Tuning an antibody Fv against a bacterial PqqD family protein

The starting design is an antibody Fv, a VH chain paired with a VL chain, and it has no well-defined way of sitting on its target, a bacterial PqqD family protein. Nothing here has been tested at the bench: all structures and effects on binding are a model's predictions.

Target sequence: MLTIDTRLCLSEDVVFQSLGDGQETVLVSLKTGYLYSCNDTTRTFLEAVDGKKTLAEIGRELLAVFKVSEDRVIADLRSLADRMLAEGLVSVANGKSA

Starting design: VH: QVQLVQSGAEVKKPGSSVKVSCKASGGTFTLLTLSWVRQAPGQGLEWMGWIVPIGGKANYAQKFQGRVIITADESSNTAYMELNSLKSEDTAVYYCAKPIPLMEAQSFGLNLVNVLIWGQGTMVTVSS VL: DIVLTQTPLSLPVSLGDQASISCRSSQSLVHSNGDTFLHWYLQKPGQSPKLLIYKVSNRFSGVPDRFSGSGSGTDFTLKISRVEAEDLGVYFCSQHTHTPPYTFGAGTKLELK

Predicted starting complex, target first:
């Protein structure tokens, strides 16, 4: 179970790309061959993951872009991160405080 | 709408090779994963392998390891399947198939995409 | 290594009949994310397979509501409430729940009596 102070990296075997305007983003695990469909909020999260920002910092970036409550963003972001960790799409960074 | 259009039928001799193309057109999907599946006359579907063009990585069914080469040219939205050392048992219709995105309403959508749409098929006949 | 067993292999019907096709998996098709990646395709004579039902019970866009899917774990069913001439062909279940190889059932031929 990840905390909001956790820093994440995308796994080195993961790539993602937008399919175009108004379309979902595709994320692929090169290790497993699994293909995932991502919405705009997940794409924005993926773009923000850099091994340096905490989940809390990423959550604040999302609040600046999307019209959602802070409590919902934090809960949903932790849930997304836990799922991605379990599926091998991210790893916990041994990162430093910014 | 995304459509998959394959190259035309081929007649080949045993021991030769065939290379089938599959061009994706229409819609907004420019970067795709593609599978190749074959169907011998009167038989079921047999998955041959998968390519992920973003990473250029192909994954092959064990039966076809060493005989099949799957590649993609993203600039032309075209995937290729080459099957070497052809035998009469390789007579089949060869299909390309690609996954399609499935929409779910979620704050952070992350959904596996494993359903396929299919090309029209390419008949390859290996005659002795 | 997942084997999908379809029954029956041939299903003779009259137009307007109900039809029921079974697909049984040698292993659970429930992915660790909670989804069940069991899909149904129809291959009409001389055509490529077309998606009908994805993830057990979800009709693909444009598929008539006379098609329904159900099941869980290892046992799955496709039903057609009133068979029409355009429904004739071979029905395949497929699984993409586990990493390659992906597998298909042997098919069920829906044909006129």
């Amino acid at each position: 179970m990840l905390t909001i102070d956790t820093r994440l990296c995308l796994s080195e075997d993961v790539v993602f790309q937008s399919l175009g305007d108004g379309q979902e983003t595709v994320l692929v695990s090169l290790k497993t061959g699994y293909l995932y469909s991502c919405n705009d909020t997940t794409r924005t999260f993926l773009e923000a993951v850099d091994g340096k920002k905490t989940l809390a910092e990423i959550g604040r970036e999302l609040l600046a872009v999307f019209k959602v409550s802070e409590d919902r963003v934090i809960a949903d972001l932790r849930s997304l991160a836990d799922r991605m960790l379990a599926e091998g799409l991210v790893s916990v960074a041994n990162g430093k405080s910014a | 709408q995304v459509q998959l259009v394959q190259s035309g039928a081929e007649v080949k001799k045993p021991g030769s090779s065939v290379k089938v193309s599959c061009k994706a057109s229409g819609g907004t999907f420019t970067l795709l994963t593609l599978s190749w599946v074959r169907q011998a006359p009167g038989q079921g579907l047999e998955w041959m392998g998968w390519i992920v063009p973003i990473g250029g990585k192909a994954n092959y069914a064990q039966k076809f390891q060493g005989r099949v080469i799957i590649t993609a040219d993203e600039s032309s939205n075209t995937a290729y399947m080459e099957l070497n050392s052809l035998k009469s048992e390789d007579t089949a219709v060869y299909y390309c198939a690609k996954p399609i995105p499935l929409m779910e309403a979620q704050s952070f959508g992350l959904n596996l995409v494993n359903v396929l749409i299919w090309g029209q098929g390419t008949m390859v006949t290996v005659s002795s | 290594d997942i084997v999908l067993t379809q029954t029956p292999l041939s299903l003779p019907v009259s137009l307007g009949d109900q039809a029921s096709i079974s697909c049984r998996s040698s292993q659970s098709l429930v992915h660790s994310n909670g989804d069940t990646f069991l899909h149904w395709y129809l291959q009409k004579p001389g055509q490529s397979p077309k998606l009908l039902i994805y993830k057990v019970s979800n009709r693909f866009s444009g598929v008539p509501d006379r098609f329904s899917g159900s099941g869980s774990g290892t046992d799955f069913t496709l039903k057609i409430s009133r068979v029409e001439a355009e429904d004739l062909g071979v029905y395949f279940c497929s699984q993409h729940t586990h990493t390659p190889p992906y597998t298909f059932g042997a098919g069920t031929k829906l044909e006129l009596k």

Numbering runs sequentially along each chain rather than by an antibody scheme. Binder residues carry VH or VL; unlabelled residues are the target's. Each mutant is built on and compared with the reference, the best design so far.

We begin with VL T99->R in CDR-L3, where the threonine has no contacts we can assign without a pose. The predicted outcome is a complex of about the same stability. The arginine finds no lasting partner on the target, so the starting design remains the reference.

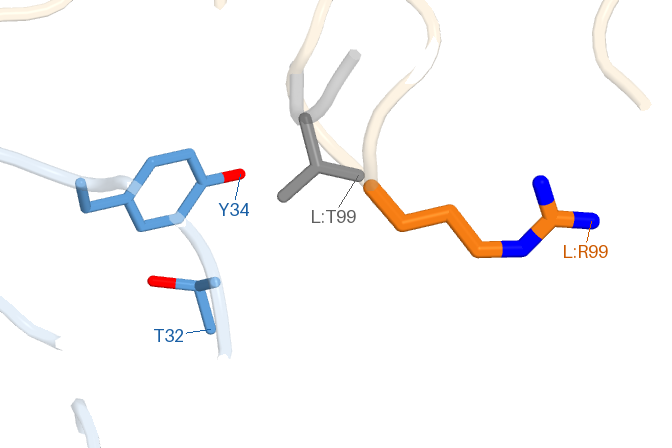
VL T99->R near target T32 and Y34, with the old side chain gray, the new one orange and target residues blue, as in all close-ups. The close-ups each come from a single predicted structure, whose polar contacts are dashed; some don't hold up in repeat predictions, and the text doesn't count them.

Next is VH T28->I in CDR-H1, another threonine with no assignable contacts. The computation gives tighter binding, and this mutant becomes the reference. A defined pose appears, with the isoleucine against Q17, L19 and V26. Trading a hydroxyl for more hydrocarbon probably suits this largely nonpolar patch.

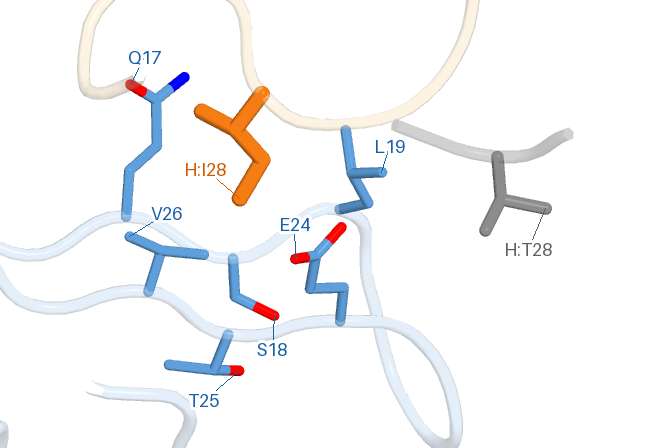
VH T28->I near Q17, L19 and V26, with the old binder laid onto the new pose.

VH I54->G in CDR-H2 comes with VL H98->T in CDR-L3. The isoleucine only grazes V15 and L30, and the histidine grazes Y34. Predicted engagement of the target is essentially unchanged, and the reference stays. The glycine has no stable contact, while the threonine's backbone hydrogen-bonds to Y34. Probably neither original side chain contributes much.

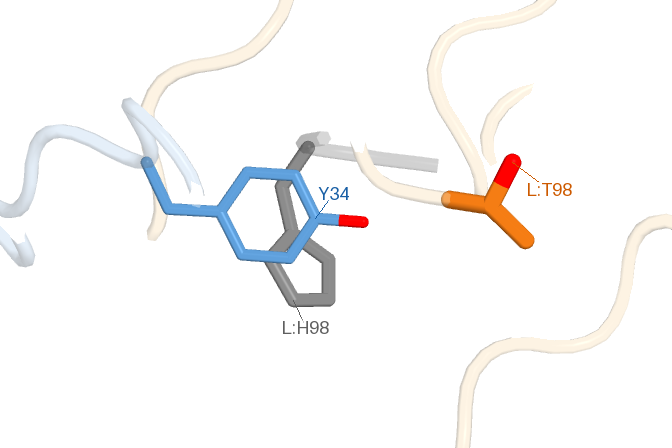
VL H98->T beside Y34, with the old binder laid onto the new pose.

VH I28->T is paired with VL H98->Q, replacing the isoleucine on Q17, L19 and V26 and the histidine that brushes Y34. Binding after these mutations is predicted to be weaker, and neither is kept. The pose becomes uncertain again. The returning threonine is the likely cause, since the start also has it and lacks a pose, though the glutamine may contribute.

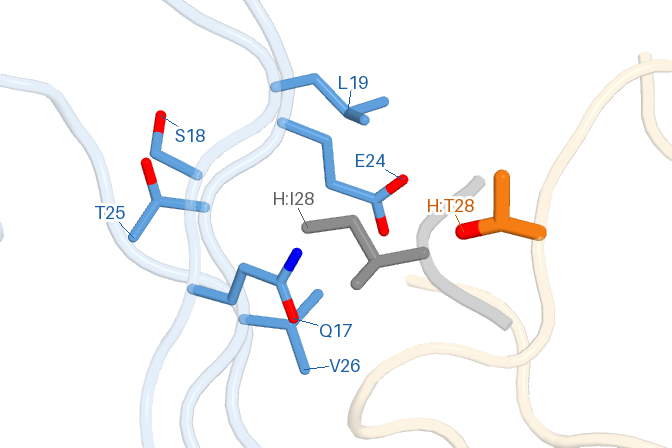
VH I28->T near Q17, L19 and V26, with the mutant laid onto the earlier design's pose.

VH L31->N alters a CDR-H1 leucine nestled against the strand residues V15, F16, Q17, V26 and V28. Given this mutation, the model expects greatly diminished binding, and the leucine stays. No reliable pose survives. Asparagine is close to leucine in size, so its polar amide is probably what this greasy surface rejects.

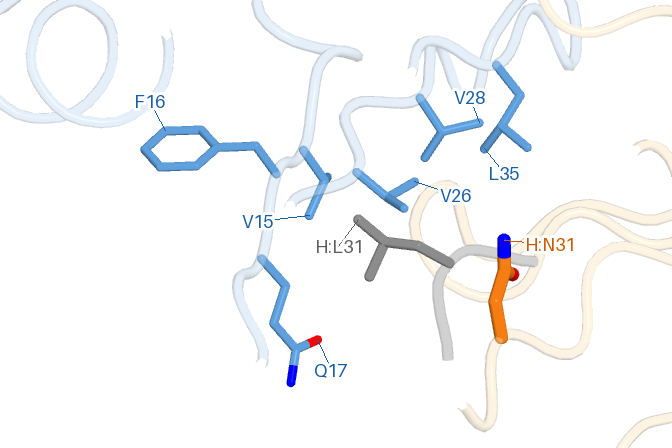
VH L31->N near V15, F16, V26 and V28, with the mutant laid onto the earlier design's pose.

VL N33->D changes a CDR-L1 asparagine that lightly touches E87. With this mutation, predicted binding is better, and we have a new reference. The aspartate brushes R83 instead, so attraction to that positive charge is a plausible, if thinly supported, explanation. Elsewhere, VH I28 gains E24 and VH L32 gains V26, while VH T33 and VH W50 let go of the T32–G33 region.

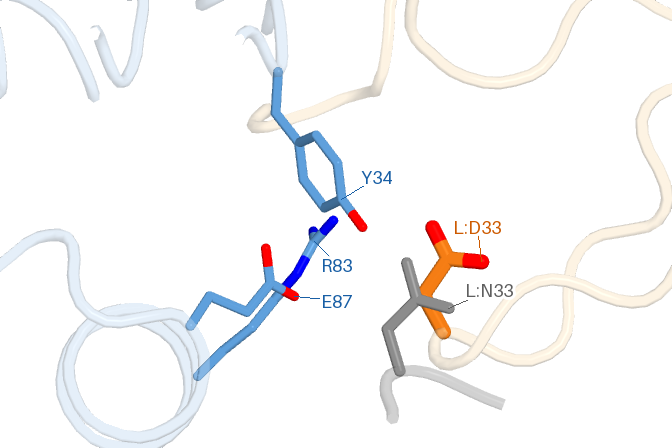
VL N33->D near Y34, R83 and E87.

Now VH L31->F joins VL T99->D. The leucine covers V15, F16, Q17, V26 and V28, and the threonine rests on G33. The predicted outcome is a strongly destabilized complex, so both are dropped. The phenylalanine misses V26 and V28, the aspartate only skims Y34, and VH I28 loses E24 and V26. CDR-H1 seems to be unseated, but we cannot divide the blame from this pair.

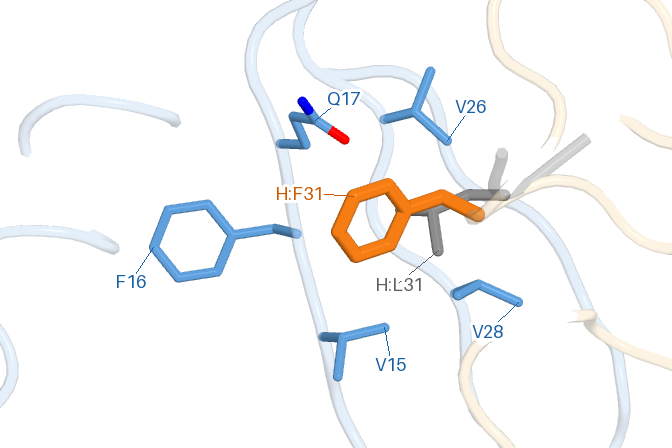
VH L31->F near V15, F16, Q17, V26 and V28.

In CDR-H3, VH Q106->Y is combined with VH G109->T. Both original residues hydrogen-bond to N39 through their backbones, and the glycine also bonds to T42. Computed binding is much weaker, and the reference stands. The mutant has no dependable pose. Glycine allows close approaches and backbone angles that branched threonine resists, which may explain this, although the tyrosine could also interfere.

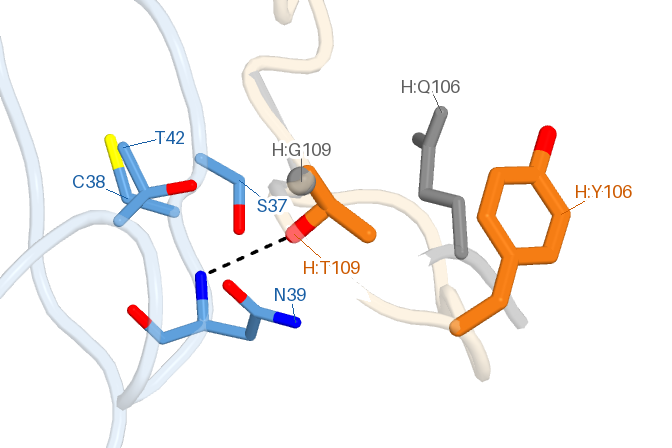
VH Q106->Y and VH G109->T near S37, C38, N39 and T42.

In the same loop we try VH S107->N with VH L110->I. The serine hydrogen-bonds to N39, T41 and D76; the leucine lies against Y36, L80 and R83, with a backbone bond to R83. Engagement is predicted to wane, so the pair is set aside. The isoleucine keeps the leucine's contacts, but the asparagine merely grazes N39, and VH G109 and VH N111 give up some backbone bonding. A disturbed hydrogen-bond network is the likely cost.

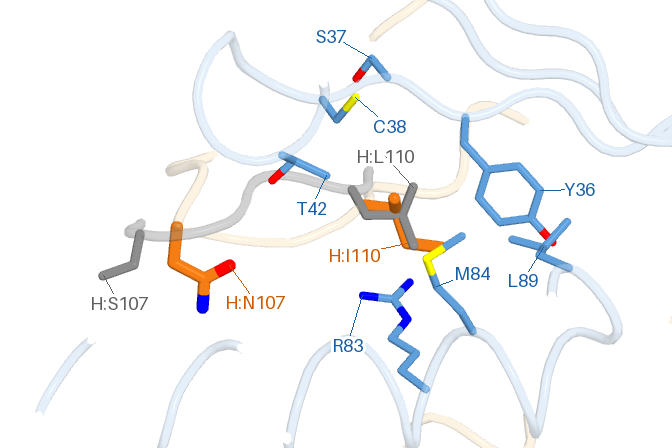
VH S107->N and VH L110->I near Y36, C38, T42 and R83.

Then VH L31->F is made alone, replacing the leucine on V15, F16, Q17, V26 and V28. Binding afterwards is modelled as far weaker, and the reference keeps its leucine. The ring touches all the same residues, yet VH I28 loses Q17 and E24. The bulkier side chain probably displaces the loop: touching the same partners does not mean fitting them equally well.

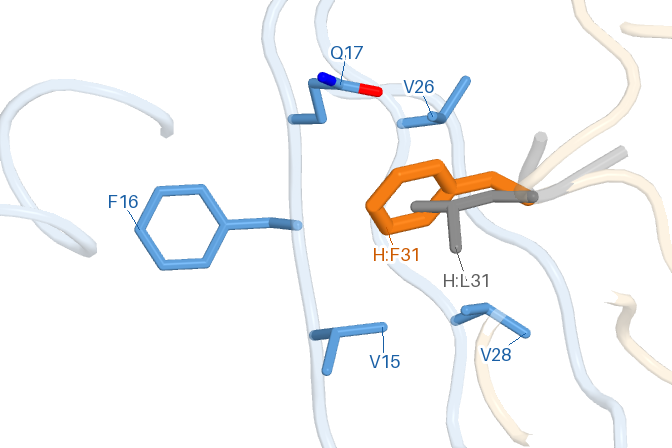
VH L31->F against V15, F16, Q17, V26 and V28.

VH N111->Y and VH V113->H alter CDR-H3 where it pairs, backbone to backbone, with a target strand. The asparagine pairs with S37; the valine pairs with L35 and packs against L35, Y36 and S37. Given both mutations, the model expects improved binding, and this becomes the reference. The pairing survives, the tyrosine leans on S37, and the histidine hydrogen-bonds to that serine's side chain and backbone. VH T33 and VH W50 also regain the T32–G33 region, though VH I28 loses E24. The added hold on S37 may explain the gain, but neither mutation is isolated.

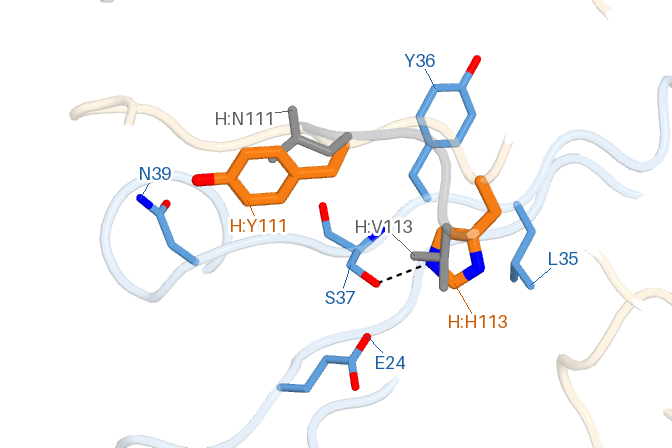
VH N111->Y and VH V113->H beside L35, Y36 and S37.

Next come VH S107->W and VH L110->S. The serine bonds to N39, T41 and D76, and the leucine contacts Y36, L80 and R83. If these mutations are made, predicted binding is poorer, so we discard them. The tryptophan loses the D76 bond but reaches F66, V68, R72 and V73, while the new serine touches only C38. The added surface apparently cannot repay the lost bond and leucine packing.

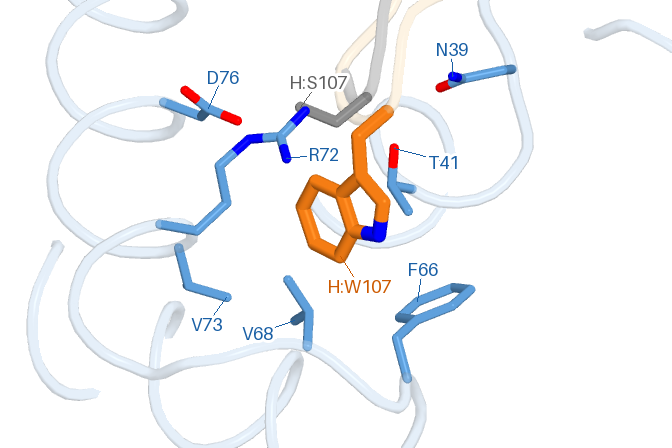
VH S107->W near T41, F66, V68, R72, V73 and D76.

VH G109->D is paired with VH H113->F. The glycine's backbone bonds to N39 and T42, and the histidine lies along L35 and Y36, bonding to S37. The predicted outcome is a much less stable complex, and the reference holds. The aspartate keeps backbone bonds to N39 and T42 but loses the backbone-to-backbone one with N39. The phenylalanine reaches V26 but cannot hydrogen-bond to S37, and VH T33 and VH W50 lose their grip. Either crowding at the glycine site or the missing polar ring could be responsible.

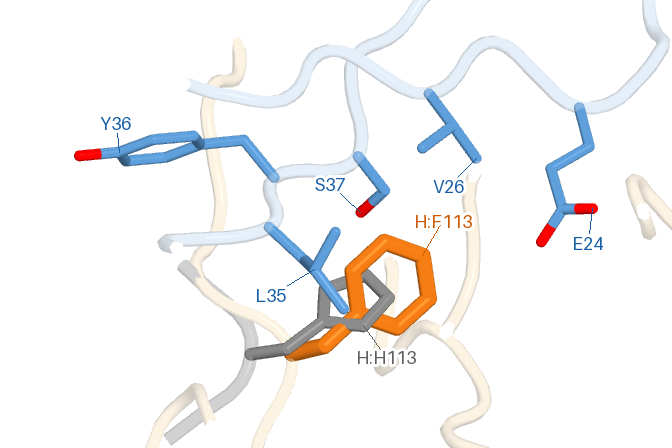
VH H113->F near V26, L35, Y36 and S37.

VH G55->R in CDR-H2 comes with VH Q106->D. The glycine hardly reaches L30, and the glutamine bonds to N39 through its backbone. The computation gives tighter binding, and both mutations enter the reference. The arginine lies against L30 and hydrogen-bonds to its backbone, while the aspartate preserves the N39 bond. VH A105 settles onto S37 and C38 and VH F108 onto T42, although VH L110 stops packing on R83. Both the arginine's reach and a reseated CDR-H3 may help.

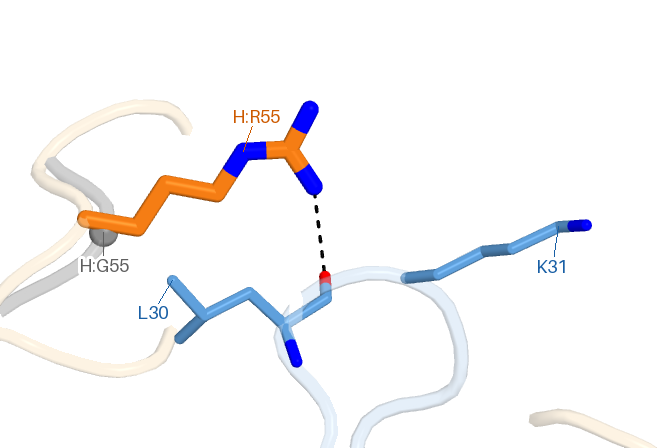
VH G55->R beside L30 and K31.

VH L31->F now accompanies VH Y111->L. The leucine sits on its patch around V15 and V26, and the tyrosine pairs with the backbone of S37. Predicted engagement wanes, and the reference is retained. The new leucine keeps the backbone pairing, but the phenylalanine misses V26, and VH A105 and VH F108 lose their recent gains. The phenylalanine's earlier showing on its own makes it the main suspect.

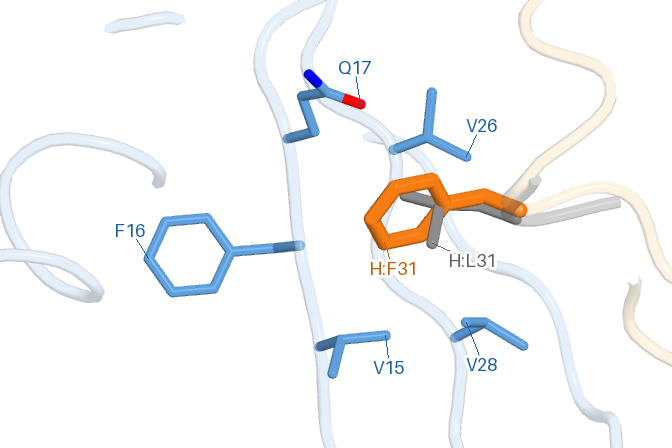
VH L31->F near V15, F16, Q17, V26 and V28.

VL D33->V replaces an aspartate that, in the current reference, packs against R83 and forms a salt bridge with it. Binding after this mutation is predicted to be far weaker, so the aspartate stays. The valine rests on E87, and VH A105 and VH F108 again lose contacts. With both asparagine and valine faring worse than aspartate, the negative charge probably matters.

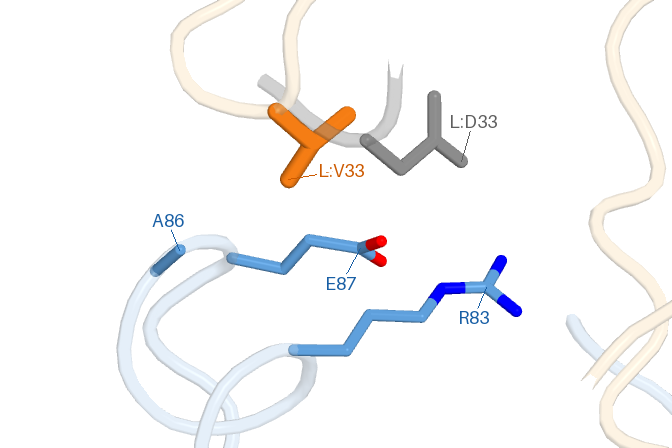
VL D33->V near R83, A86 and E87.

VH L31->F is also combined with VH L112->G. The first leucine covers V15, F16, Q17, V26 and V28; the second lies against Y34 and Y36. Given this pair, the model expects sharply diminished binding, and neither is adopted. The phenylalanine keeps the same partners, but the glycine barely reaches the tyrosines, and VH V52 and VH P99 lose L30 and L35. A gap beside the tyrosines may compound the ring's poor fit.

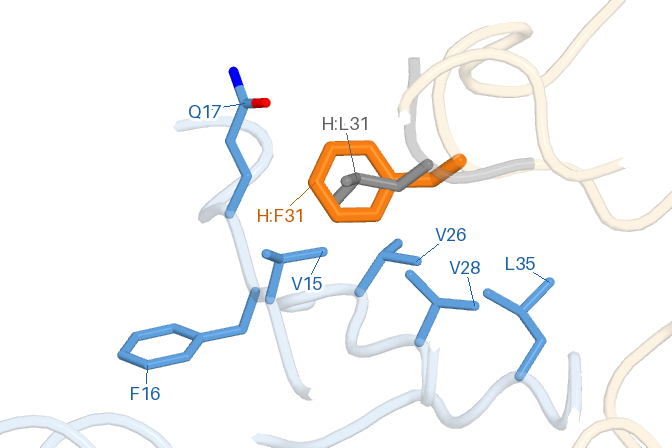
VH L31->F near V15, F16, V26, V28 and L35.

The best design is therefore the last reference, carrying VH T28->I, VH G55->R, VH Q106->D, VH N111->Y, VH V113->H and VL N33->D. Its predicted binding is far better than the start's, and its modelled interface is well defined.

Final design: VH: QVQLVQSGAEVKKPGSSVKVSCKASGGIFTLLTLSWVRQAPGQGLEWMGWIVPIRGKANYAQKFQGRVIITADESSNTAYMELNSLKSEDTAVYYCAKPIPLMEADSFGLYLHNVLIWGQGTMVTVSS VL: DIVLTQTPLSLPVSLGDQASISCRSSQSLVHSDGDTFLHWYLQKPGQSPKLLIYKVSNRFSGVPDRFSGSGSGTDFTLKISRVEAEDLGVYFCSQHTHTPPYTFGAGTKLELK

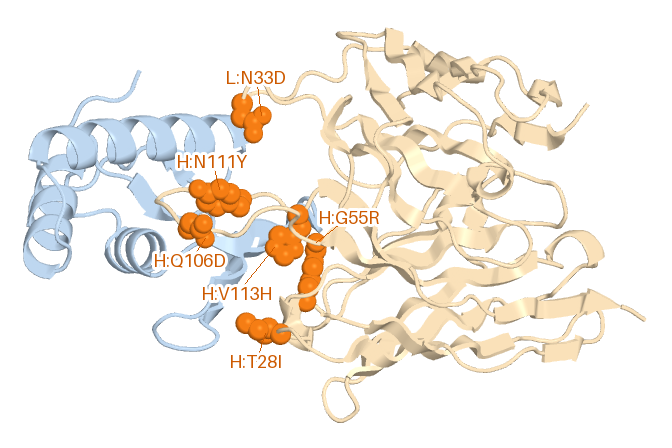
The whole final complex, target pale blue and binder pale orange, with side chains that differ from the start as orange spheres.

What does this target want? On the strand surface around V15, Q17 and V26, the predictions favor aliphatic side chains of the right size: isoleucine at VH 28 rather than threonine, and leucine at VH 31 rather than polar asparagine or bulky phenylalanine. Opposite R83, they favor a negative charge at VL 33.

CDR-H3 carries much of the modelled interface, pairing with the backbone of L35 and S37 and placing hydrophobic side chains on the target: VH L110 on Y36, L80 and M84, VH L112 on Y34 and Y36, and the never-mutated VH F108 on the helices around F45 and L77. CDR-L3 adds backbone bonds to Y34.

On evidence from paired mutations only, the predictions also favor tyrosine at VH 111 with hydrogen-bonding histidine at VH 113, and a long arginine at VH 55 with aspartate at VH 106. With the same caution, they argue against enlarging VH S107 or VH G109 and against stripping the leucine side chains from VH 110 or VH 112.